The target is a globin family profile domain-containing protein from Panagrolaimus.

Target sequence: MSEKHQQIMIKHWDTIMSQKSDICHKTMLYCIEASPKLNEIIACGRYCFRDLTKWPKLDRISKAQLNFFQKLIKENNLNPDLIKSEADRLGITHRTYAQFGLKPQFLDLFQQHFLLLISKLKIEDKAEHQILMEAWSMLLSFIISRIYLCYATRT

Starting minibinder sequence: GDDKRKLYELFMDVFAIHWTGDINDEDIRELRKILKKIRRQAKKTKDPHLKEKFKQLIEIVEKLLSQ

Predicted complex (target, then binder):
């Protein structure tokens, strides 16, 4: 990730928080809607879409995801070593629960819907918007690849 | 079934806490309450496959609490 990608991502974190502060929550809702297995595991198979929008467990995870990104961007300034260490921690956590049906391909679904929501931000400079899309794609791909690696290495 | 849904509810309670990374004193108290619920369900559950999953969840929570 280039210095320009980093600068644009740091700049537009405030854009995300002002326009789509619920981005992680909406991403999770779209993932659950798109995957019957994810609905069974995370929403316990009982909740319709309307019930999920008010479900406290989903709020908790979504807020943790948002705080995770805020830490990488605002606190750590996208330091590559800190991104790797945080992604590896998430990889160990997800692998710990693999026997309950958490599959790494659910993360690809998260990336797909998250990037869709980034594409819908209102940003006047279209070149900056495209750089932001590239930056998030690179960041999410890196995090997801570290998590896939943890599933594969079985420690 | 009903036992499978209870497993996922309890798994999600634990996973949500674990996902945050930083387990504080309130999280520890919450995990202890969840552990009691998991143990109760593990005893009630008759399906051997689900019973094993409850036992695995117990082990995860016990490791979290020992740190």
């Amino acid at each position: 990730m280039s210095e320009k990608h980093q600068q644009i991502m740091i700049k537009h974190w405030d854009t995300i928080m002002s326009q789509k502060s619920d981005i992680c929550h909406k991403t999770m809702l779209y993932c659950i809607e798109a995957s019957p297995k994810l609905n069974e595991i995370i929403a316990c198979g009982r909740y319709c879409f309307r019930d999920l929008t008010k479900w406290p467990k989903l709020d908790r995870i979504s807020k943790a995801q948002l705080n995770f990104f805020q830490k990488l961007i605002k606190e750590n300034n996208l330091n590559p070593d800190l991104i790797k260490s945080e992604a590896d921690r998430l990889g160990i956590t997800h692998r710990t629960y693999a026997q309950f049906g958490l599959k790494p391909q659910f993360l690809d679904l998260f990336q797909q819907h998250f990037l869709l929501l980034i594409s819908k931000l209102k940003i006047e400079d279209k070149a900056e918007h495209q750089i932001l899309m590239e930056a998030w794609s690179m960041l999410l791909s890196f995090i997801i690849s570290r998590i896939y690696l943890c599933y594969a290495t079985r420690t | 079934g009903d036992d499978k849904r209870k497993l996922y509810e309890l798994f999600m309670d634990v996973f949500a806490i674990h996902w945050t990374g930083d387990i504080n004193d309130e999280d520890i108290r919450e995990l202890r309450k969840i552990l009691k619920k998991i143990r109760r369900q593990a005893k009630k559950t008759k399906d051997p496959h689900l019973k094993e999953k409850f036992k695995q969840l117990i082990e995860i929570v016990e490791k979290l609490l020992s740190q």

Every structure and outcome here reflects a computational model's view of the interface, and none is a laboratory measurement.

Step 1. What does D2T+R5Q+M12I do to the starting binder, our first reference? All three sit in helix 1. D2 has no stable target contact, R5 grazes target C44 and G45, and M12 rests against target I42.

Result: Predicted affinity is essentially unchanged, so the reference stays. I12 keeps target I42 and adds K57 and I61, while binder A16 loses target I61 and binder D27 loses its salt bridge to target R60. Gains and losses may cancel.

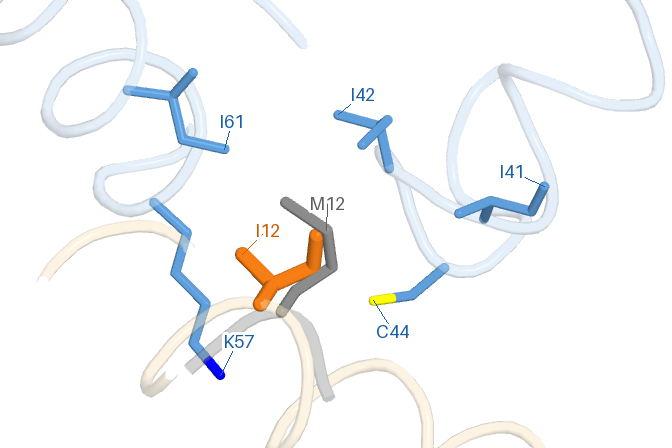
M12I near target I42, K57 and I61, with the old side chain gray, the new one orange and target residues blue. Each close-up shows one of several predicted models, with close polar atoms joined by dashes; the text counts only contacts that most of the models share.

Step 2. What about R5Q alone? The binder's arginine only brushes the target loop at C44 and G45.

Result: Predicted binding holds steady, and the substitution is not kept. Q5 lies against target C44 and hydrogen bonds to its backbone, apparently with little net benefit.

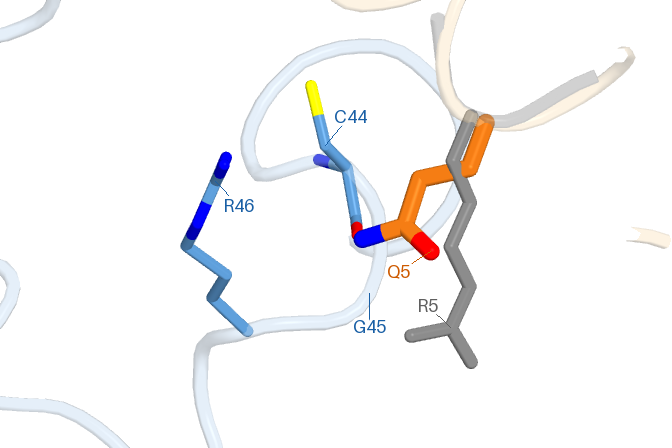
R5Q beside target C44, G45 and R46.

Step 3. How does F15M fare? This helix 1 phenylalanine nestles among target T93, H94, Y97 and L102.

Result: Predicted affinity falls sharply, and F15 stays. Methionine retains only target Y97 and L102, and new polar contacts from binder T20 and D22 to target R89 do not compensate. A flexible chain probably cannot fill this site as a broad ring does.

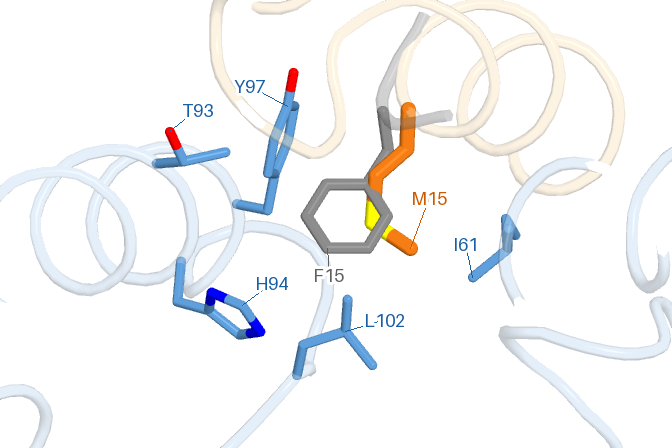
F15M among target T93, H94, Y97 and L102.

Step 4. What follows from Y8L? The tyrosine, in helix 1, leans on target E40 and I41.

Result: Binding is predicted to be much the same, and the reference keeps Y8. Leucine holds target E40 but loses I41, suggesting that the ring contributes little here.

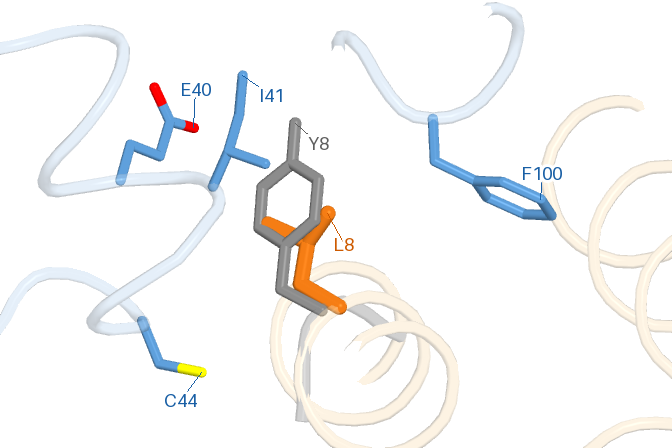
Y8L beside target E40 and I41.

Step 5. What happens with F11V+I17Y+H18S in helix 1? F11 touches target I41, Y97 and F100, and I17 touches target R60. H18 contacts target T93 and Y97, hydrogen bonding to the latter.

Result: The set is predicted to weaken binding and is dropped. Y17 still meets target R60, and S18 keeps the bond to target Y97 but loses T93. V11 reaches only target F100. Shrinking two side chains plausibly loosens the packing, though no substitution is isolated.

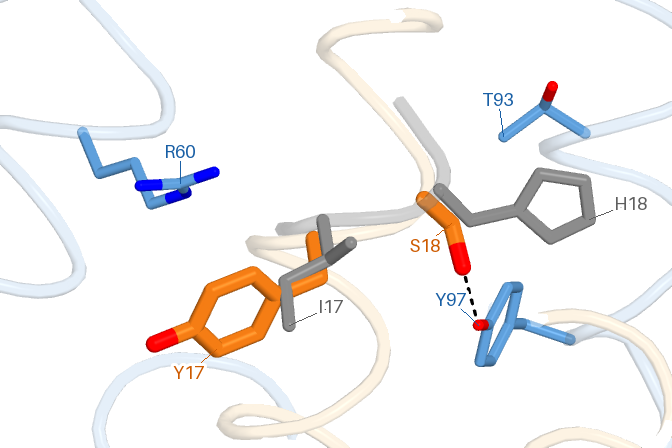
H18S and I17Y with target R60, T93 and Y97.

Step 6. What does V14P do? The valine sits within helix 1, against target Y97.

Result: It is predicted to impair binding severely, so V14 remains. Proline still touches target Y97 and gains a backbone hydrogen bond to it, so the contacts do not explain the drop. Proline lacks the amide hydrogen a helix relies on and may distort helix 1.

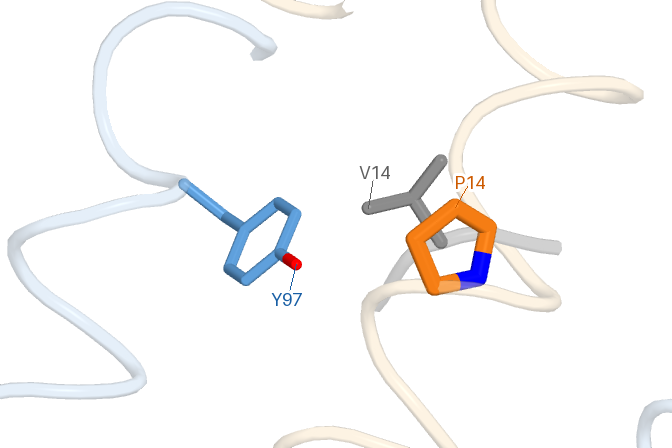
V14P next to target Y97.

Step 7. How does M12I behave by itself? The helix 1 methionine contacts target I42.

Result: Predicted affinity hardly moves, and M12 stays. Isoleucine touches target I42 and K57, while binder A16 again loses target I61. Either hydrophobic side chain seems adequate.

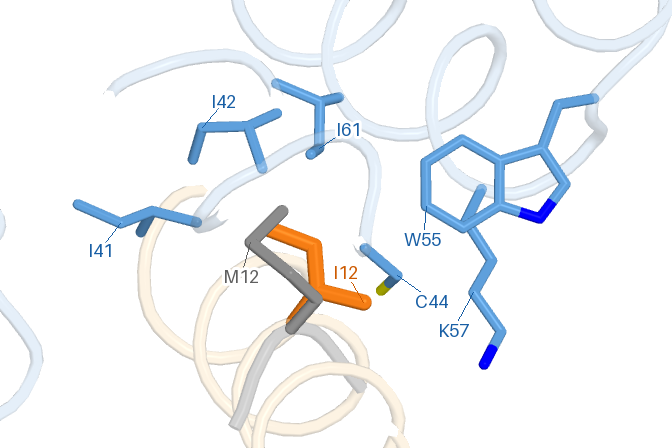
M12I with target I42, W55, K57 and I61.

Step 8. What comes of E9S? This helix 1 glutamate lies against target C44 and has a backbone hydrogen bond with target K57.

Result: No real change in binding is predicted, and the reference stands. Serine gives up target C44 but keeps the backbone bond and adds a hydrogen bond to target K57, perhaps an even trade.

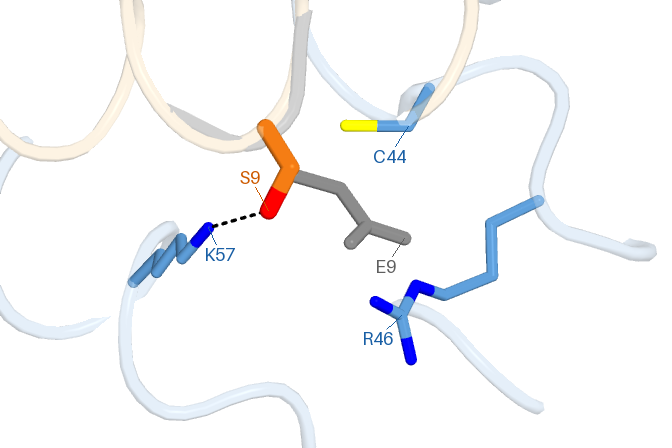
E9S near target C44, R46 and K57.

Step 9. What is the effect of L7M+H18R+I60E? In helix 1, L7 touches target F100 and H18 engages target T93 and Y97. From helix 3, I60 covers target T96, Y97 and F100.

Result: Predicted affinity falls, and the set is discarded. M7 keeps target F100, but R18 retains only target T93 and E60 only target T96. Binder V14 also loses target Y97. Uncovering that ring and placing charges nearby is a likely cause, though the blame cannot be divided.

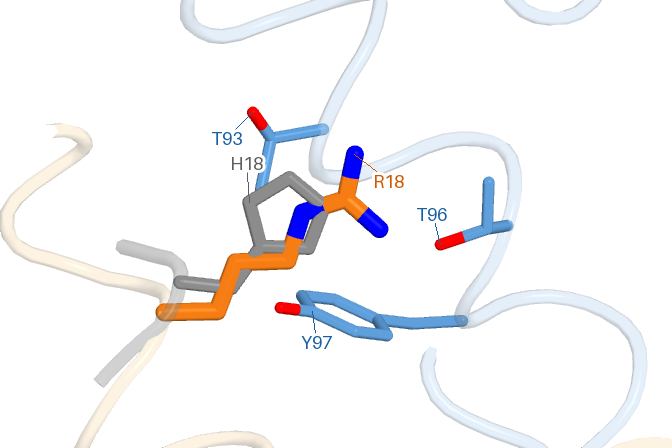
H18R beside target T93, T96 and Y97.

Step 10. What does D2Y change? The aspartate, near the start of helix 1, has no lasting target partner.

Result: Predicted binding stays level, and D2 is retained. Tyrosine finds no partner either, probably because this position lies outside the interface.

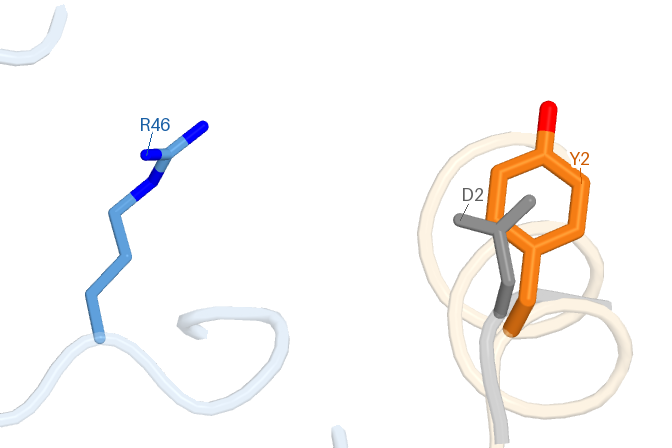
D2Y with target R46.

Step 11. How does the binder respond to F15D+H18F+I60M? All three original residues touch target Y97. F15 also meets target T93, H94 and L102, H18 meets target T93, and I60 meets target T96 and F100.

Result: The combination is predicted to weaken binding greatly and is dropped. The binder can no longer be placed reliably, so its contacts cannot be read. A charge at the hydrophobic F15 site is a reasonable suspect, but the other substitutions may contribute.

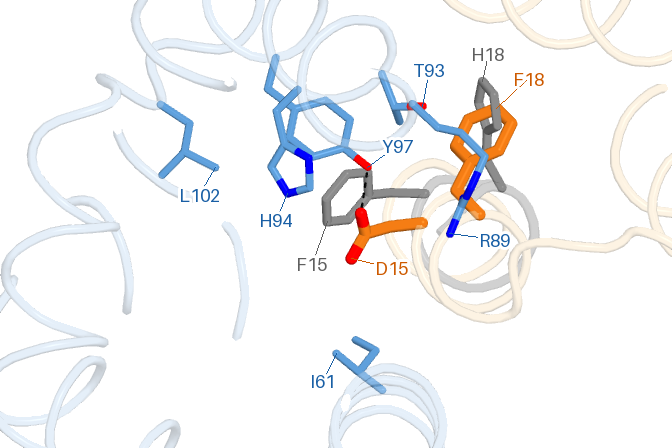
F15D and H18F with target T93, H94, Y97 and L102.

Step 12. What about D2E+I17M+D27G? D2 has no regular partner, while I17 in helix 1 rests on target R60 and D27 in helix 2 forms a salt bridge with it.

Result: Together they are predicted to impair binding, leaving the reference in place. M17 only skims target R60, and E2 and G27 make no stable contact. A looser hold on that arginine may matter, as may glycine destabilizing helix 2. The same bridge vanishes in step 1 without net cost, so its loss alone is a doubtful explanation.

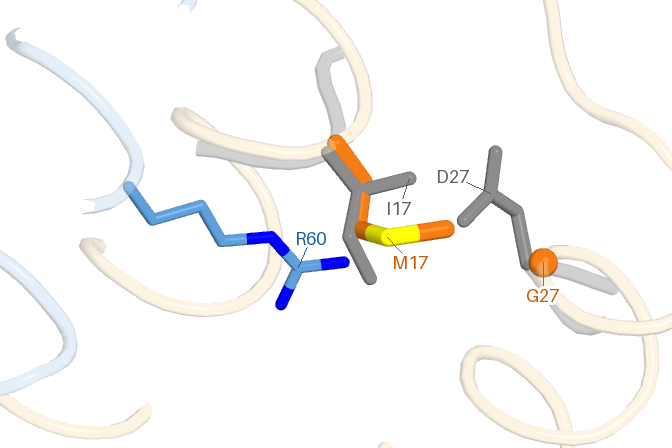
I17M and D27G around target R60.

Step 13. What happens with K53L? This helix 3 lysine hydrogen bonds to the backbone of target Q99.

Result: Predicted affinity rises, and the K53L design becomes the reference. Leucine settles against target Q99 and F100, while binder Q56 gains a hydrogen bond to target Q99. A nonpolar side chain probably suits the neighboring phenyl ring better than a charged one.

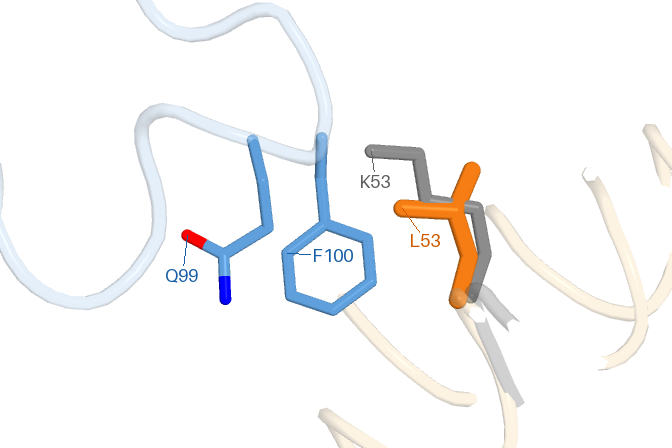
K53L beside target Q99 and F100.

Step 14. How does I60Y fare? In the new reference, this helix 3 isoleucine contacts target T96 and Y97.

Result: A steep fall in affinity is predicted, so I60 stays. Tyrosine touches the same residues, but binder L7, V14 and F15 lose target F100, Y97 and H94, respectively. The larger ring may wedge helix 1 out of position.

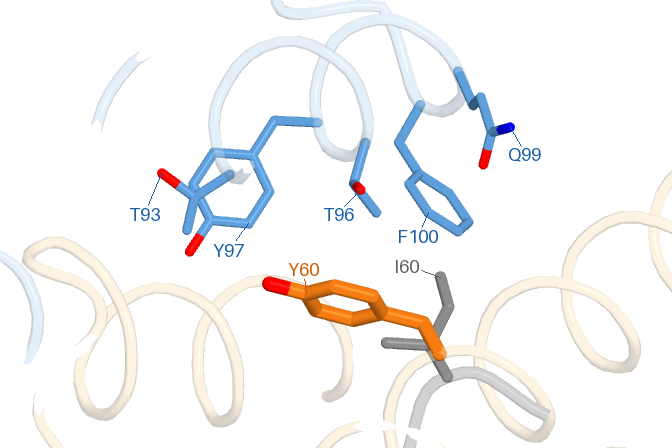
I60Y near target T96, Y97 and F100.

Step 15. What does A16Y+W19Y+T20W do where helix 1 ends? A16 touches target R60 and I61. W19 lies among target A64, Q65, F68, L90 and H94, with a backbone hydrogen bond to target R89. T20, in the following loop, grazes target A64 and R89.

Result: Predicted affinity is about the same, and the set is not kept. Y16 adds target K57, Y19 contacts target I61 and hydrogen bonds to target H94, and W20 covers target A64, Q65, F68, F69 and L90. The new tryptophan seems to take over much of the old one's role, while binder Y8 and E9 lose contacts.

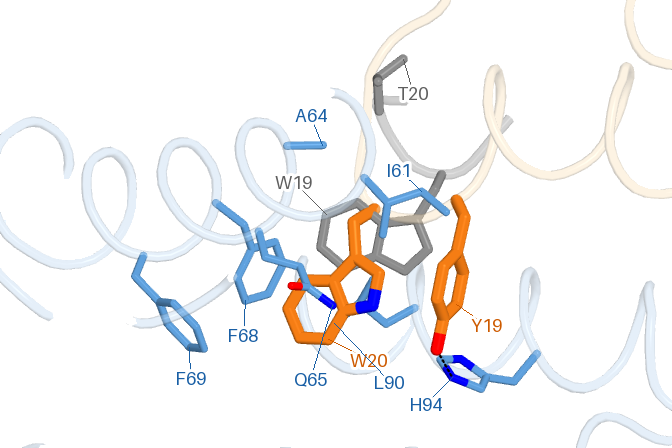
W19Y and T20W among target I61, A64, F68, L90 and H94.

Step 16. What follows from E9Q+F11L+L57Y? In helix 1, E9 engages target C44 and K57 and forms a salt bridge with target R46, while F11 touches target I41, Y97, F100 and L102. L57 in helix 3 meets target F100.

Result: These substitutions are predicted to weaken binding markedly and are discarded. Q9 keeps only target C44, L11 loses target I41 and L102, and Y57 stays on target F100. As in step 5, a smaller residue 11 may underfill its site, but the lost bridge or bulkier Y57 could also matter.

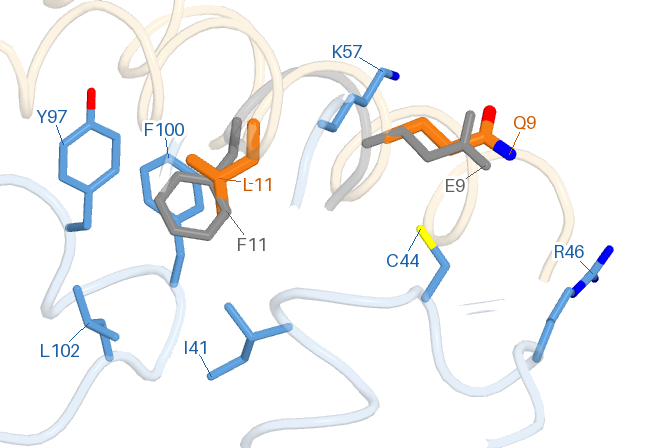
F11L and E9Q with target I41, C44, R46, Y97 and F100.

Step 17. What is the effect of K4D+M12I+I17A in helix 1? K4 forms a salt bridge with target E40, close to the like charge of target K37. M12 touches target I42, and I17 now just brushes target R60.

Result: Predicted affinity falls a long way, and the reference is unchanged. I12 contacts target I42 and K57, D4 and A17 have no stable partners, and binder D27 loses its bridge to target R60. Since M12I alone is neutral in step 7, the charge reversal, the trimming of I17 or both are likelier causes.

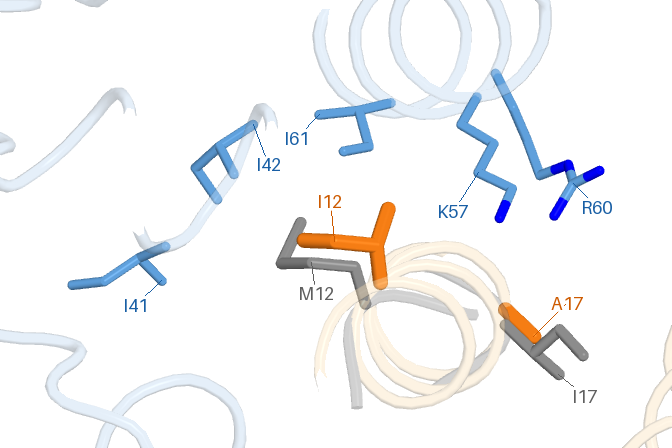
M12I and I17A near target I42, K57 and R60.

Step 18. What comes of A16V+W19F+T20P? In helix 1, A16 meets target R60 and I61, and W19 contacts target A64, Q65, F68, R89, L90 and H94. The loop residue T20 lightly touches target A64 and R89.

Result: The trio is predicted to strengthen binding and joins the reference. V16 adds target K57, F19 trades target F68 for I61 while keeping the other contacts, and P20 rests on target A64. Valine and phenylalanine may fit more snugly around target I61, and proline may stiffen the loop, but none can be credited alone.

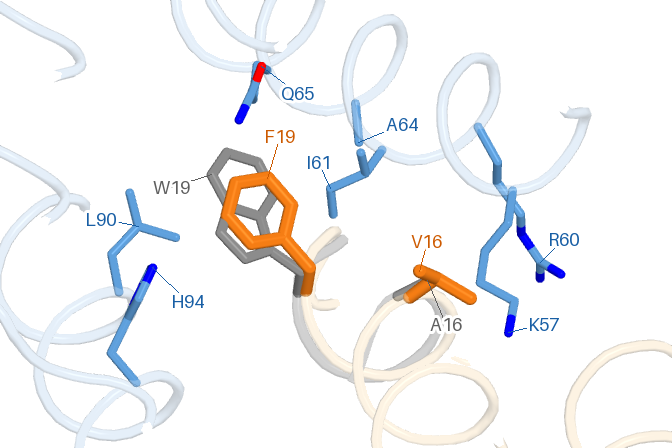
W19F and A16V among target K57, R60, I61, A64, L90 and H94.

The best design carries A16V+W19F+T20P+K53L. Its interface is modelled with confidence, and its predicted affinity is far above that of the start.

Final sequence: GDDKRKLYELFMDVFVIHFPGDINDEDIRELRKILKKIRRQAKKTKDPHLKELFKQLIEIVEKLLSQ

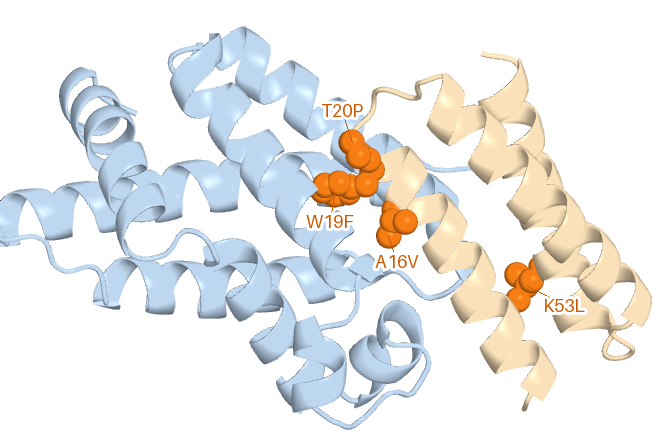
The final complex, with the target pale blue, the binder pale orange and side chains that differ from the start as orange spheres.

So what does this target want? The predictions favor close hydrophobic packing around target Y97 and F100. Binder helix 1 supplies L7, F11, V14, F15 and H18, and helix 3 supplies L53, L57 and I60. Single substitutions give the clearest guidance: phenylalanine over methionine at 15, leucine over lysine at 53, and isoleucine over tyrosine at 60. Keeping the F11 ring and the hydrogen-bonding H18 also looks favorable, though that evidence comes from combined substitutions.

At a second patch, around target I61, A64, L90 and H94, the predictions favor binder V16, an aromatic F19 and a loop proline at 20, taken as a group. Nearby, the acidic binder residues D13, D27 and E30 complement target K57 and R60, although their individual worth is untested. Binder positions 2, 5, 8, 9 and 12 tolerate the single substitutions tried.

The predictions argue against proline within helix 1 at position 14, loss of the ring at 15 and a bulky ring at 60. More tentatively, they disfavor new charges beside target Y97, an acidic residue at binder position 4, and stripping away the side chains that face target R60.